Swapping side chains on a minibinder for a Deinococcus cupin

Our target is a cupin domain-containing protein from Deinococcus.

Target sequence: MSIKTELSPVHLLELAAQASELPWQHVASHGADHRVRLSVTHGAGVWHHHPNTSETFVVLEGTLHLEFEAGPAVTLKAGDLLCVPQGVVHRSRSEERCVSLSVETLAPEVVLEPHLETHLEDNI

Starting minibinder: QKKRLVISPAFIEALVRLYFELLENGISAEEAKAIVIRVLKEIALEEFKEAYPDEKNPEKILEYFINQVLSVFNSLVAAKLEEQQ

Predicted starting complex, target first:
Amino acid sequence: MSIKTELSPVHLLELAAQASELPWQHVASHGADHRVRLSVTHGAGVWHHHPNTSETFVVLEGTLHLEFEAGPAVTLKAGDLLCVPQGVVHRSRSEERCVSLSVETLAPEVVLEPHLETHLEDNI
Amino acid sequence: QKKRLVISPAFIEALVRLYFELLENGISAEEAKAIVIRVLKEIALEEFKEAYPDEKNPEKILEYFINQVLSVFNSLVAAKLEEQQ
């Protein structure tokens, strides 16, 4: 592969528009020590944390609610950013289609917290 | 909170090794990836059932787990293919 001859932008919203089924995600960019992951979501994600990275959320379209095991939920609208520190248990939720980025290390470890999901599923 | 399902670097590296071993043995890239995904799904389901036997609806959690593993796997494969070119 030819390396580093020309730089081209990634057209994130055009790429997100190609999502045919939700949830959808795509790693849009890799830096030397981080990646930028594009997500299109509707509904609730799963409870988890990352022991080896923070995860910075940036909302591009819609509204994202970040829920935390300990502490109040935070609402991000388009243009908002929030860094979730490593080790912090969280999940995302959106009531409508939401397009967001996650900036994180190249190989995030994930620890799932299914015990938080079991009680929620009794309410379906 | 005692039982957890963890995505580890060692696990993902093992899947990457499997992928390249399949390529080295003449398996197509498409077929090699399908084999890796099948192995991943089998292991993840077995580990999930062992760790969380009372979970009634594992499909959403497993889908998330599988997708996160594959997002790293795909990046590592791409990087190694670049080095070979």

Every structure and binding outcome here is a model's prediction, and none is an assay measurement.

Trial 1. We begin with p.Ile61Val/p.Val72Met, both in the binder's third helix. Ile61 rests against the target's Leu112, Pro114 and Glu117, and Val72 against its Ala107. Predicted binding is weaker than for the starting design, our current lead. The model cannot place this variant reliably, so we have no contacts to explain why.

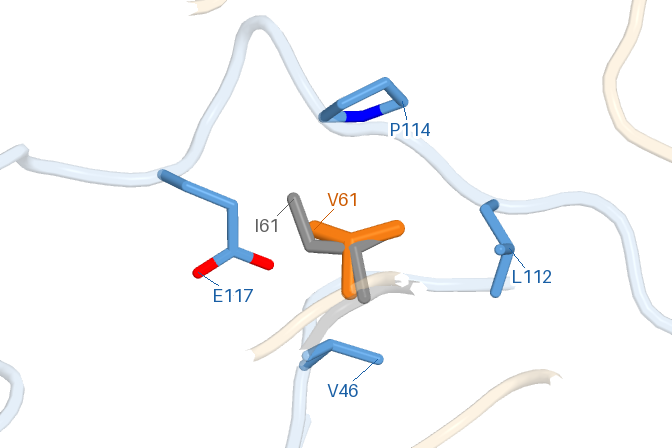
Here is p.Ile61Val near the target's Val46, Leu112, Pro114 and Glu117, with the old side chain gray, the new one orange and target residues blue. Here and below, any dashes link polar atoms that lie close in one sampled model; the text follows the consensus of the predictions, so the two can differ.

Trial 2. Next comes p.Tyr52Lys/p.Gln85His. Tyr52, in a binder loop, leans on the target's Pro114, while the terminal Gln85 makes no lasting contact. The variant is a poorer predicted binder, and its position is uncertain. Aromatic rings stack well on proline, which a flexible, charged lysine may struggle to match.

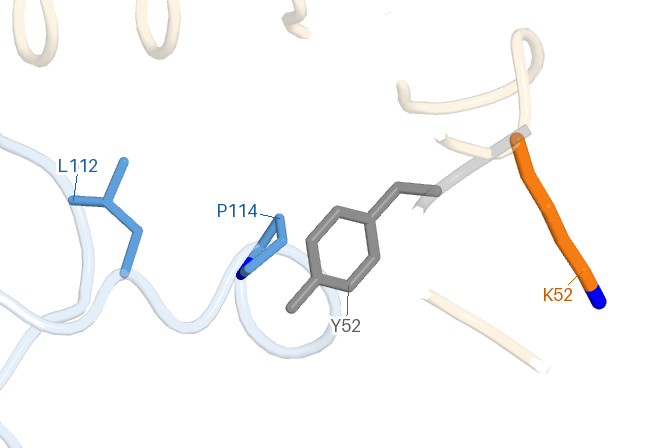
The swap p.Tyr52Lys appears beside the target's Leu112 and Pro114.

Trial 3. Consider p.Ile7Tyr/p.Tyr64Ile. Loop residue Ile7 touches the target's Val110 and pairs with it backbone to backbone. Tyr64, on the third helix, nestles among the target's Val46, His48, Val110 and Leu112, hydrogen bonding to His48. The pair underperforms badly in silico, with no dependable docking. Isoleucine lacks both the ring and the hydroxyl, a plausible cost, though Tyr7 could also contribute.

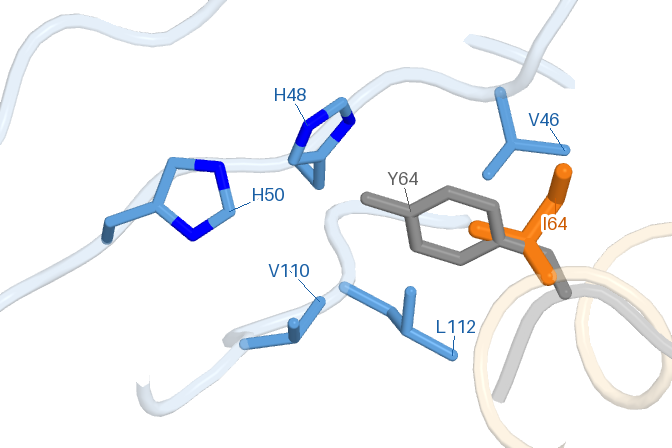
We see p.Tyr64Ile among the target's Val46, His48, Val110 and Leu112.

Trial 4. With p.Lys60Pro/p.Asn67Tyr we stay on the third helix. Lys60 hydrogen bonds to the backbone of the target's Ala44 and touches its Val46; Asn67 only grazes its Gln25. The calculation strongly disfavors this variant and settles on no clear arrangement. Proline may distort the helix, or tyrosine may be too bulky.

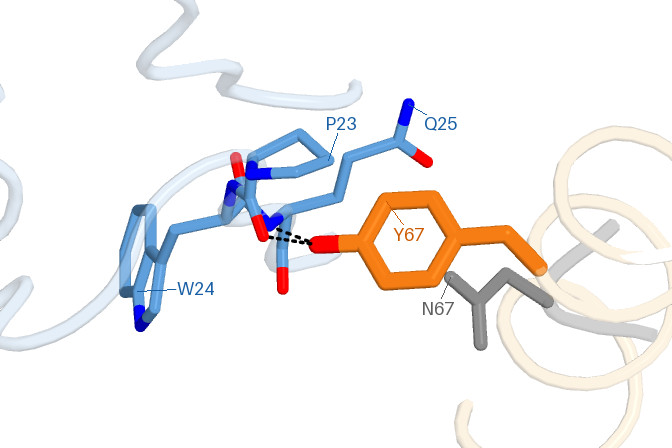
This view shows p.Asn67Tyr by the target's Pro23, Trp24 and Gln25.

Trial 5. Now take p.Tyr64Leu/p.Ser75Gly. Tyr64 sits in the patch around the target's His48, and Ser75, farther along the helix, touches and hydrogen bonds to the target's His30. Predicted binding is much weaker, and the placement is unreliable. Both hydroxyls are gone, and glycine tends to loosen helices, so either swap could matter.

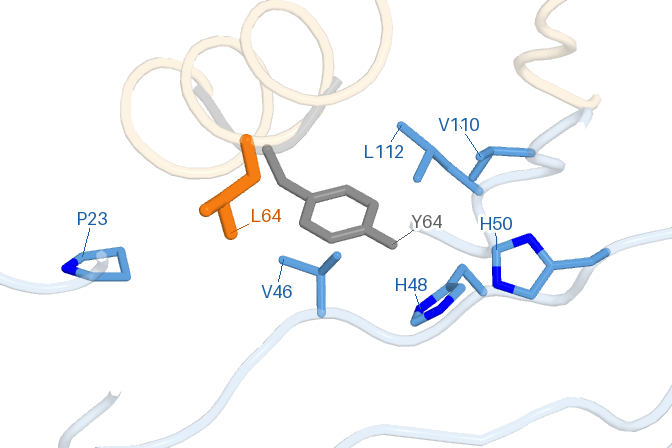
Overlaid on the earlier design's pose, p.Tyr64Leu is drawn with the target's Val46, His48, Val110 and Leu112.

Trial 6. In p.Tyr52Met/p.Gln85Val we revisit the ring on the target's Pro114 and the binder's free end. The variant comes out behind in the prediction. Met52 still meets Pro114 and Val85 brushes the target's Met1, but the binder's Ile61 loses its packing with Pro114. Taken with the lysine result, this suggests a ring suits position 52, although position 85 changes both times.

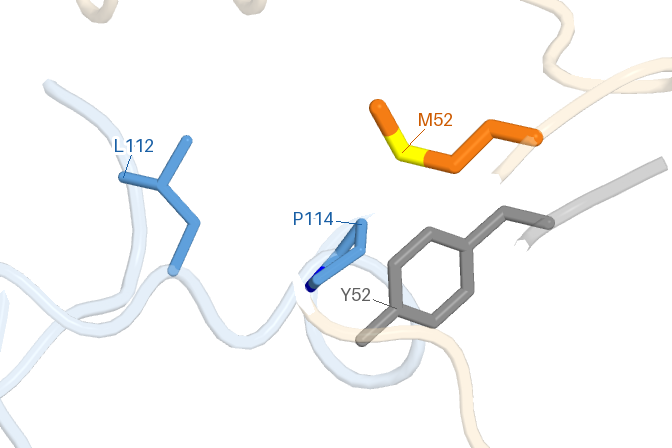
Here p.Tyr52Met lies near the target's Leu112 and Pro114.

Trial 7. We turn to p.Gln68Lys/p.Ser71Ala in the third helix. Gln68 hydrogen bonds to the target's Gln25 and touches its Val110, while Ser71 hydrogen bonds to its Arg35. Predicted binding is weaker, with no trustworthy geometry. Alanine has no hydroxyl for Arg35, and lysine may be unwelcome near the target's arginines.

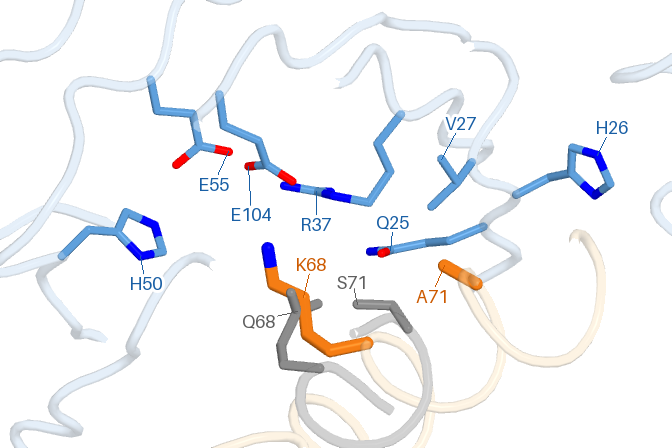
The pair p.Gln68Lys/p.Ser71Ala is shown with target residues including Gln25, Val27 and Arg37.

Trial 8. Our next pair is p.Arg4Leu/p.Phe48Trp. Arg4, in the binder's opening loop, lies on the target's Val111 and forms a salt bridge with its Glu113. Phe48, in the second helix, has no regular target partner. This is a much poorer predicted binder, which the model cannot dock with confidence. Leucine forfeits the charge pairing, and tryptophan might disturb the binder's own fold.

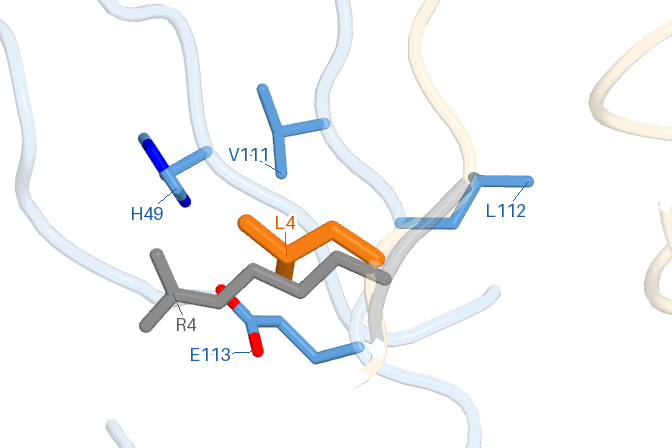
We see p.Arg4Leu alongside the target's Val111, Leu112 and Glu113.

Trial 9. Then comes p.Lys2Pro/p.Pro9Leu. Loop residue Lys2 has no lasting target contact, and Pro9, in the first helix, rests on the target's Glu109. Predicted binding is much stronger, and both swaps enter the current lead. Pro2 stays clear, while Leu9 keeps the packing and adds a backbone hydrogen bond to Glu109; the binder's Gln68 slips off the target's Val110. Leucine has the backbone NH that proline lacks, which may explain the gain, but neither swap is tested alone.

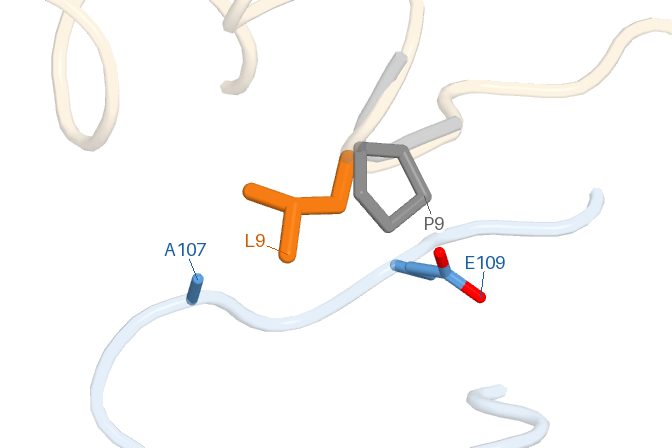
This close-up places p.Pro9Leu by the target's Ala107 and Glu109.

Trial 10. On that background we try p.Ser8Asp/p.Ser71Gly. Loop residue Ser8 skims the target's Glu109, and Ser71 hydrogen bonds to its Arg35. The variant falls far behind in the prediction, its binding mode unresolved. Aspartate could repel Glu109, and glycine gives up the hydroxyl.

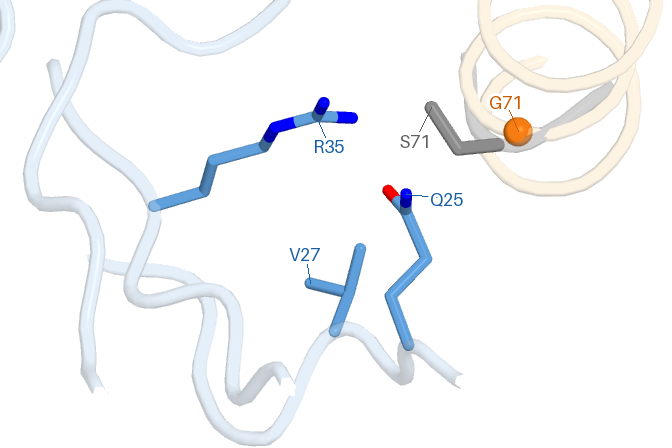
Here is p.Ser71Gly with the target's Gln25, Val27 and Arg35.

Trial 11. Take p.Glu55Val/p.Val72Ile. Glu55, in a loop, lightly touches the target's Pro114 and Glu117, and Val72 sits against its Ala107. The calculation heavily disfavors the pair. Val55 only brushes Pro114, and Ile72 adds contact with the target's Pro108, but the binder's Leu9 stops packing against Glu109. As with methionine, extra hydrophobic bulk at 72 may fit poorly, though the contacts hardly explain so large a drop.

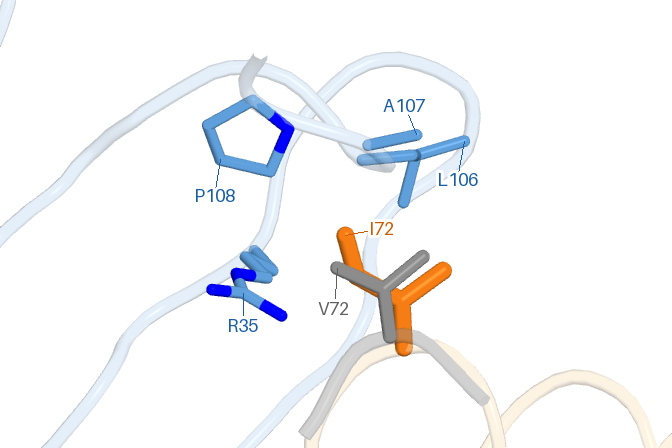
The swap p.Val72Ile appears among the target's Arg35, Leu106, Ala107 and Pro108.

Trial 12. Now p.Tyr64Ile/p.Ser71Gln replaces the hydrogen bond partners of the target's His48 and Arg35. Predicted binding is far weaker, and no convincing complex emerges. Each replacement of Tyr64 has accompanied a large loss, pointing to a need for its ring or hydroxyl, although the longer Gln71 may share the blame.

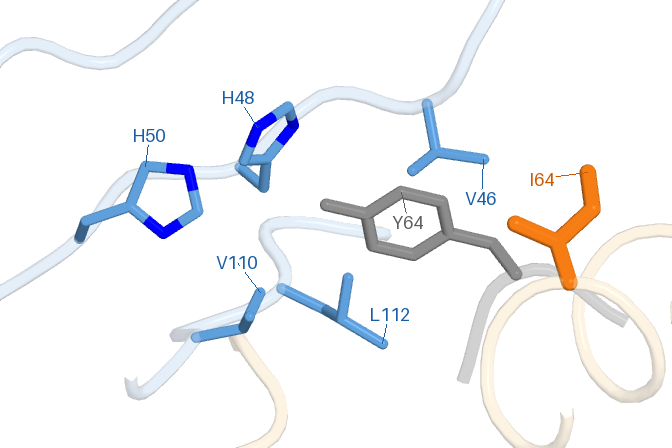
Superposed on the earlier design's pose, p.Tyr64Ile is shown with the target's Val46, His48, Val110 and Leu112.

Trial 13. We come to p.Val6Thr/p.Val72Asn. Val6, in the opening loop, lies against the target's Val111, and Val72 against its Ala107. The variant outperforms the current lead in silico and replaces it. Thr6 retains its contact. Asn72 keeps Ala107 and hydrogen bonds to the target's Arg35 and the backbone of its Pro108. Nearby on the binder, Ser71 gains a backbone bond to Arg35, Ser75 bonds to Arg35 while losing its packing on the target's His30, and Leu76 reaches Ala107. This polar network probably helps, though Thr6 may contribute too.

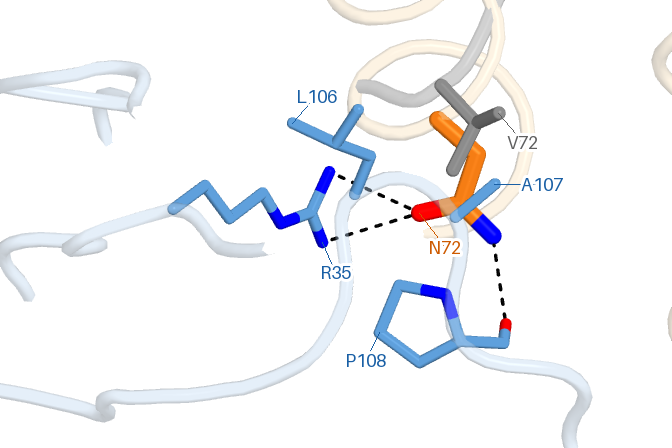
We see p.Val72Asn with the target's Arg35, Leu106, Ala107 and Pro108.

Trial 14. Next is p.Ile61Tyr/p.Ala79His, both in the third helix. Ile61 now only grazes the target's Val46, Leu112 and Glu117, and Ala79 has no steady partner. Predicted binding is essentially unchanged, so neither swap is kept. Tyr61 packs against those residues and the target's Pro114, hydrogen bonding to Glu117 and the backbone of its Trp47. His79 meets the target's Leu106, and the binder's Lys60 forms a salt bridge with Glu117. These extra contacts bring no evident computed benefit.

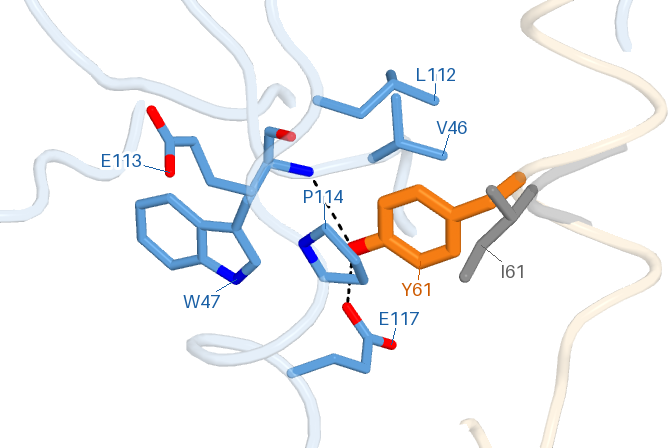
This view shows p.Ile61Tyr amid the target's Val46, Trp47, Leu112, Pro114 and Glu117.

Trial 15. In p.Lys33Gln/p.Ser75Thr, second-helix Lys33 is off the interface, while Ser75 hydrogen bonds to the target's His30 and Arg35. The prediction is about level, and the current lead stays. Gln33 remains uninvolved. Thr75 keeps Arg35 and touches the target's Leu106, while the binder's Glu82 takes over the bond to His30. Either small hydroxyl residue seems to serve.

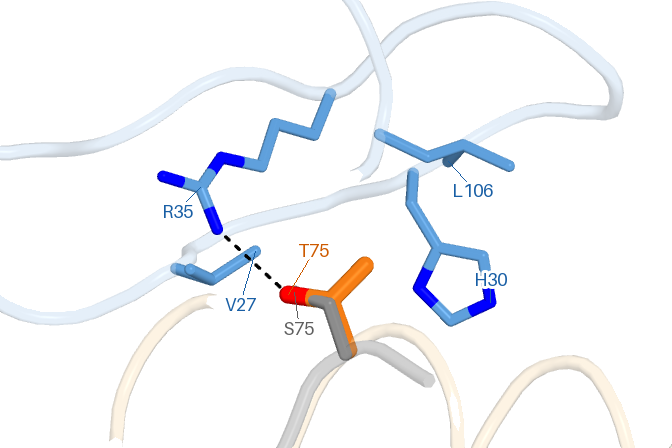
Here p.Ser75Thr sits near the target's His30, Arg35 and Leu106.

Trial 16. Consider p.Ile61Tyr/p.Ser71Glu. Ile61 makes glancing contacts around the target's Leu112, and Ser71 holds its Arg35 through backbone and side chain. The pair is a far poorer predicted binder. Tyr61 repeats its earlier contacts, and Glu71 forms salt bridges with the target's Arg35 and Arg37, bonds to its Gln25 and touches its Val27. Since Tyr61 was tolerated alongside His79, suspicion falls on Glu71. Its contacts look attractive, but burying a larger, charged group may cost more than they return.

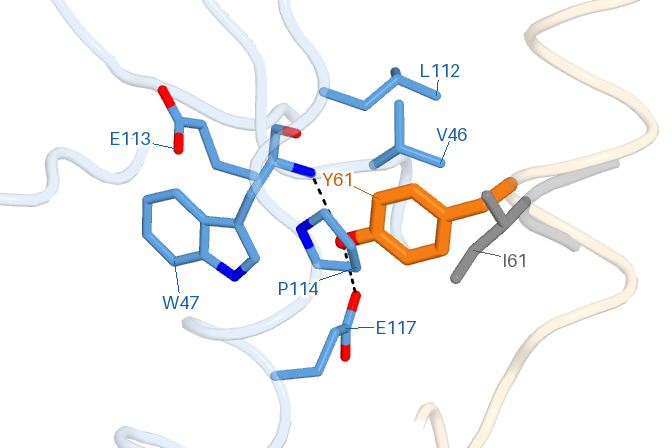
The swap p.Ile61Tyr is drawn with the target's Val46, Trp47, Pro114 and Glu117.

Trial 17. Both swaps in p.Thr6Ile/p.Lys56Asp lie in loops. Thr6 touches the target's Val111, and Lys56 has no lasting contact. The calculation shows no real preference, so we keep the current lead. Ile6 still meets Val111, and Asp56 stays uninvolved. Valine, threonine and isoleucine share a beta-branched shape, which may matter more here than polarity.

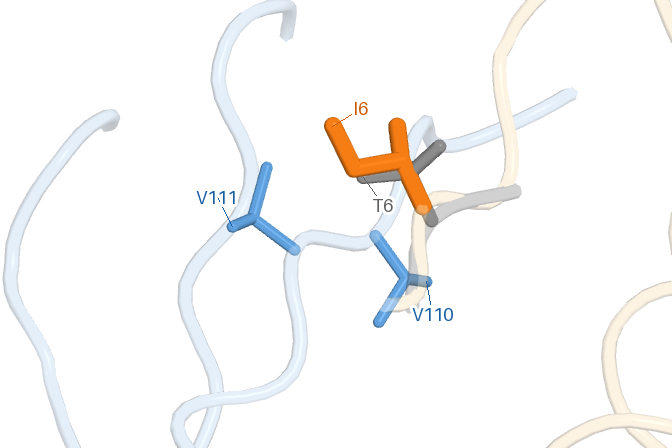
We see p.Thr6Ile beside the target's Val110 and Val111.

Trial 18. Now for p.Lys60Leu/p.Ser71Gly. Lys60 rests on the target's Val46, close to its similarly charged Arg91, and Ser71 bonds to its Arg35. The variant underperforms by a wide margin in silico. Leu60 has no steady hold on the target, and Gly71 scarcely reaches Arg35. Any relief of charge repulsion seems outweighed by the lost contacts.

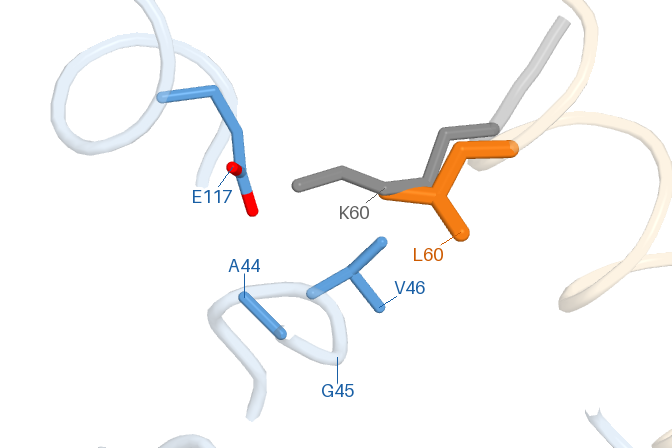
This close-up shows p.Lys60Leu by the target's Ala44, Val46 and Glu117.

Trial 19. With p.Arg4Gln/p.Ile7Leu we return to the opening loop, where Arg4 meets the target's Val111 and Glu113, and Ile7 pairs with its Val110. Predicted binding is weaker. Gln4 keeps Val111 but trades the salt bridge for a hydrogen bond, and Leu7 preserves the pairing and packing. The binder's Tyr52 gains the target's Leu112, while Tyr64 loses Val110. The missing charge is a plausible cause, as with Leu4, though Leu7 may also fit less well.

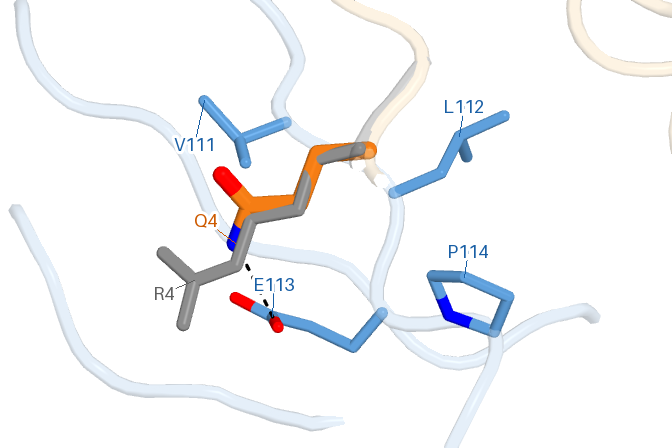
Here is p.Arg4Gln with the target's Val111, Leu112 and Glu113.

The best design overall comes from trial 13 and carries p.Lys2Pro/p.Val6Thr/p.Pro9Leu/p.Val72Asn. It is a much better predicted binder than the start, with a confidently modelled interface.

Its sequence is: QPKRLTISLAFIEALVRLYFELLENGISAEEAKAIVIRVLKEIALEEFKEAYPDEKNPEKILEYFINQVLSNFNSLVAAKLEEQQ

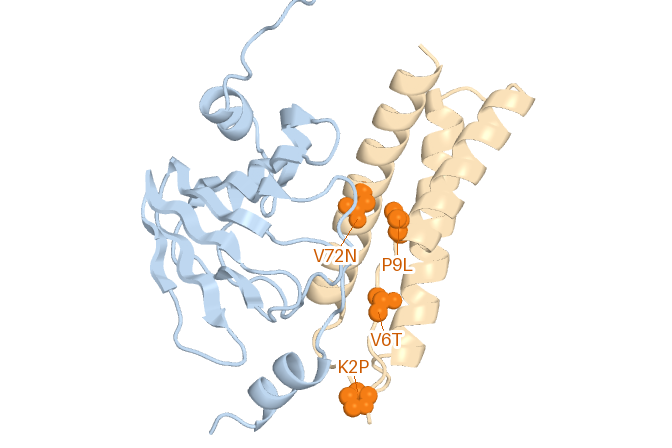
The whole final complex shows the target in pale blue and the binder in pale orange, with side chains that differ from the start as orange spheres.

So what does this target want? Because the swaps come in pairs, each preference is an inference. The predictions favor a binder segment running along the target's Glu109 to Glu113: a positive Arg4 opposite Glu113, backbone pairing through the hydrophobic Leu5 and Ile7, a beta-branched residue at 6, and leucine, with its free NH, at 9.

They also favor Tyr52 on the target's Pro114, Lys60 on its Val46, and especially Tyr64 in the hydrophobic patch beside its His48. Farther along the helix, they favor neutral polar groups: Gln68 for the target's Gln25, and the compact Ser71, Asn72 and serine or threonine at 75 around its Arg35.

The calculations argue against removing the charge at 4, losing either tyrosine, putting proline or glycine into the third helix, enlarging the residue at 71 or removing its hydroxyl, and adding hydrophobic bulk at 72.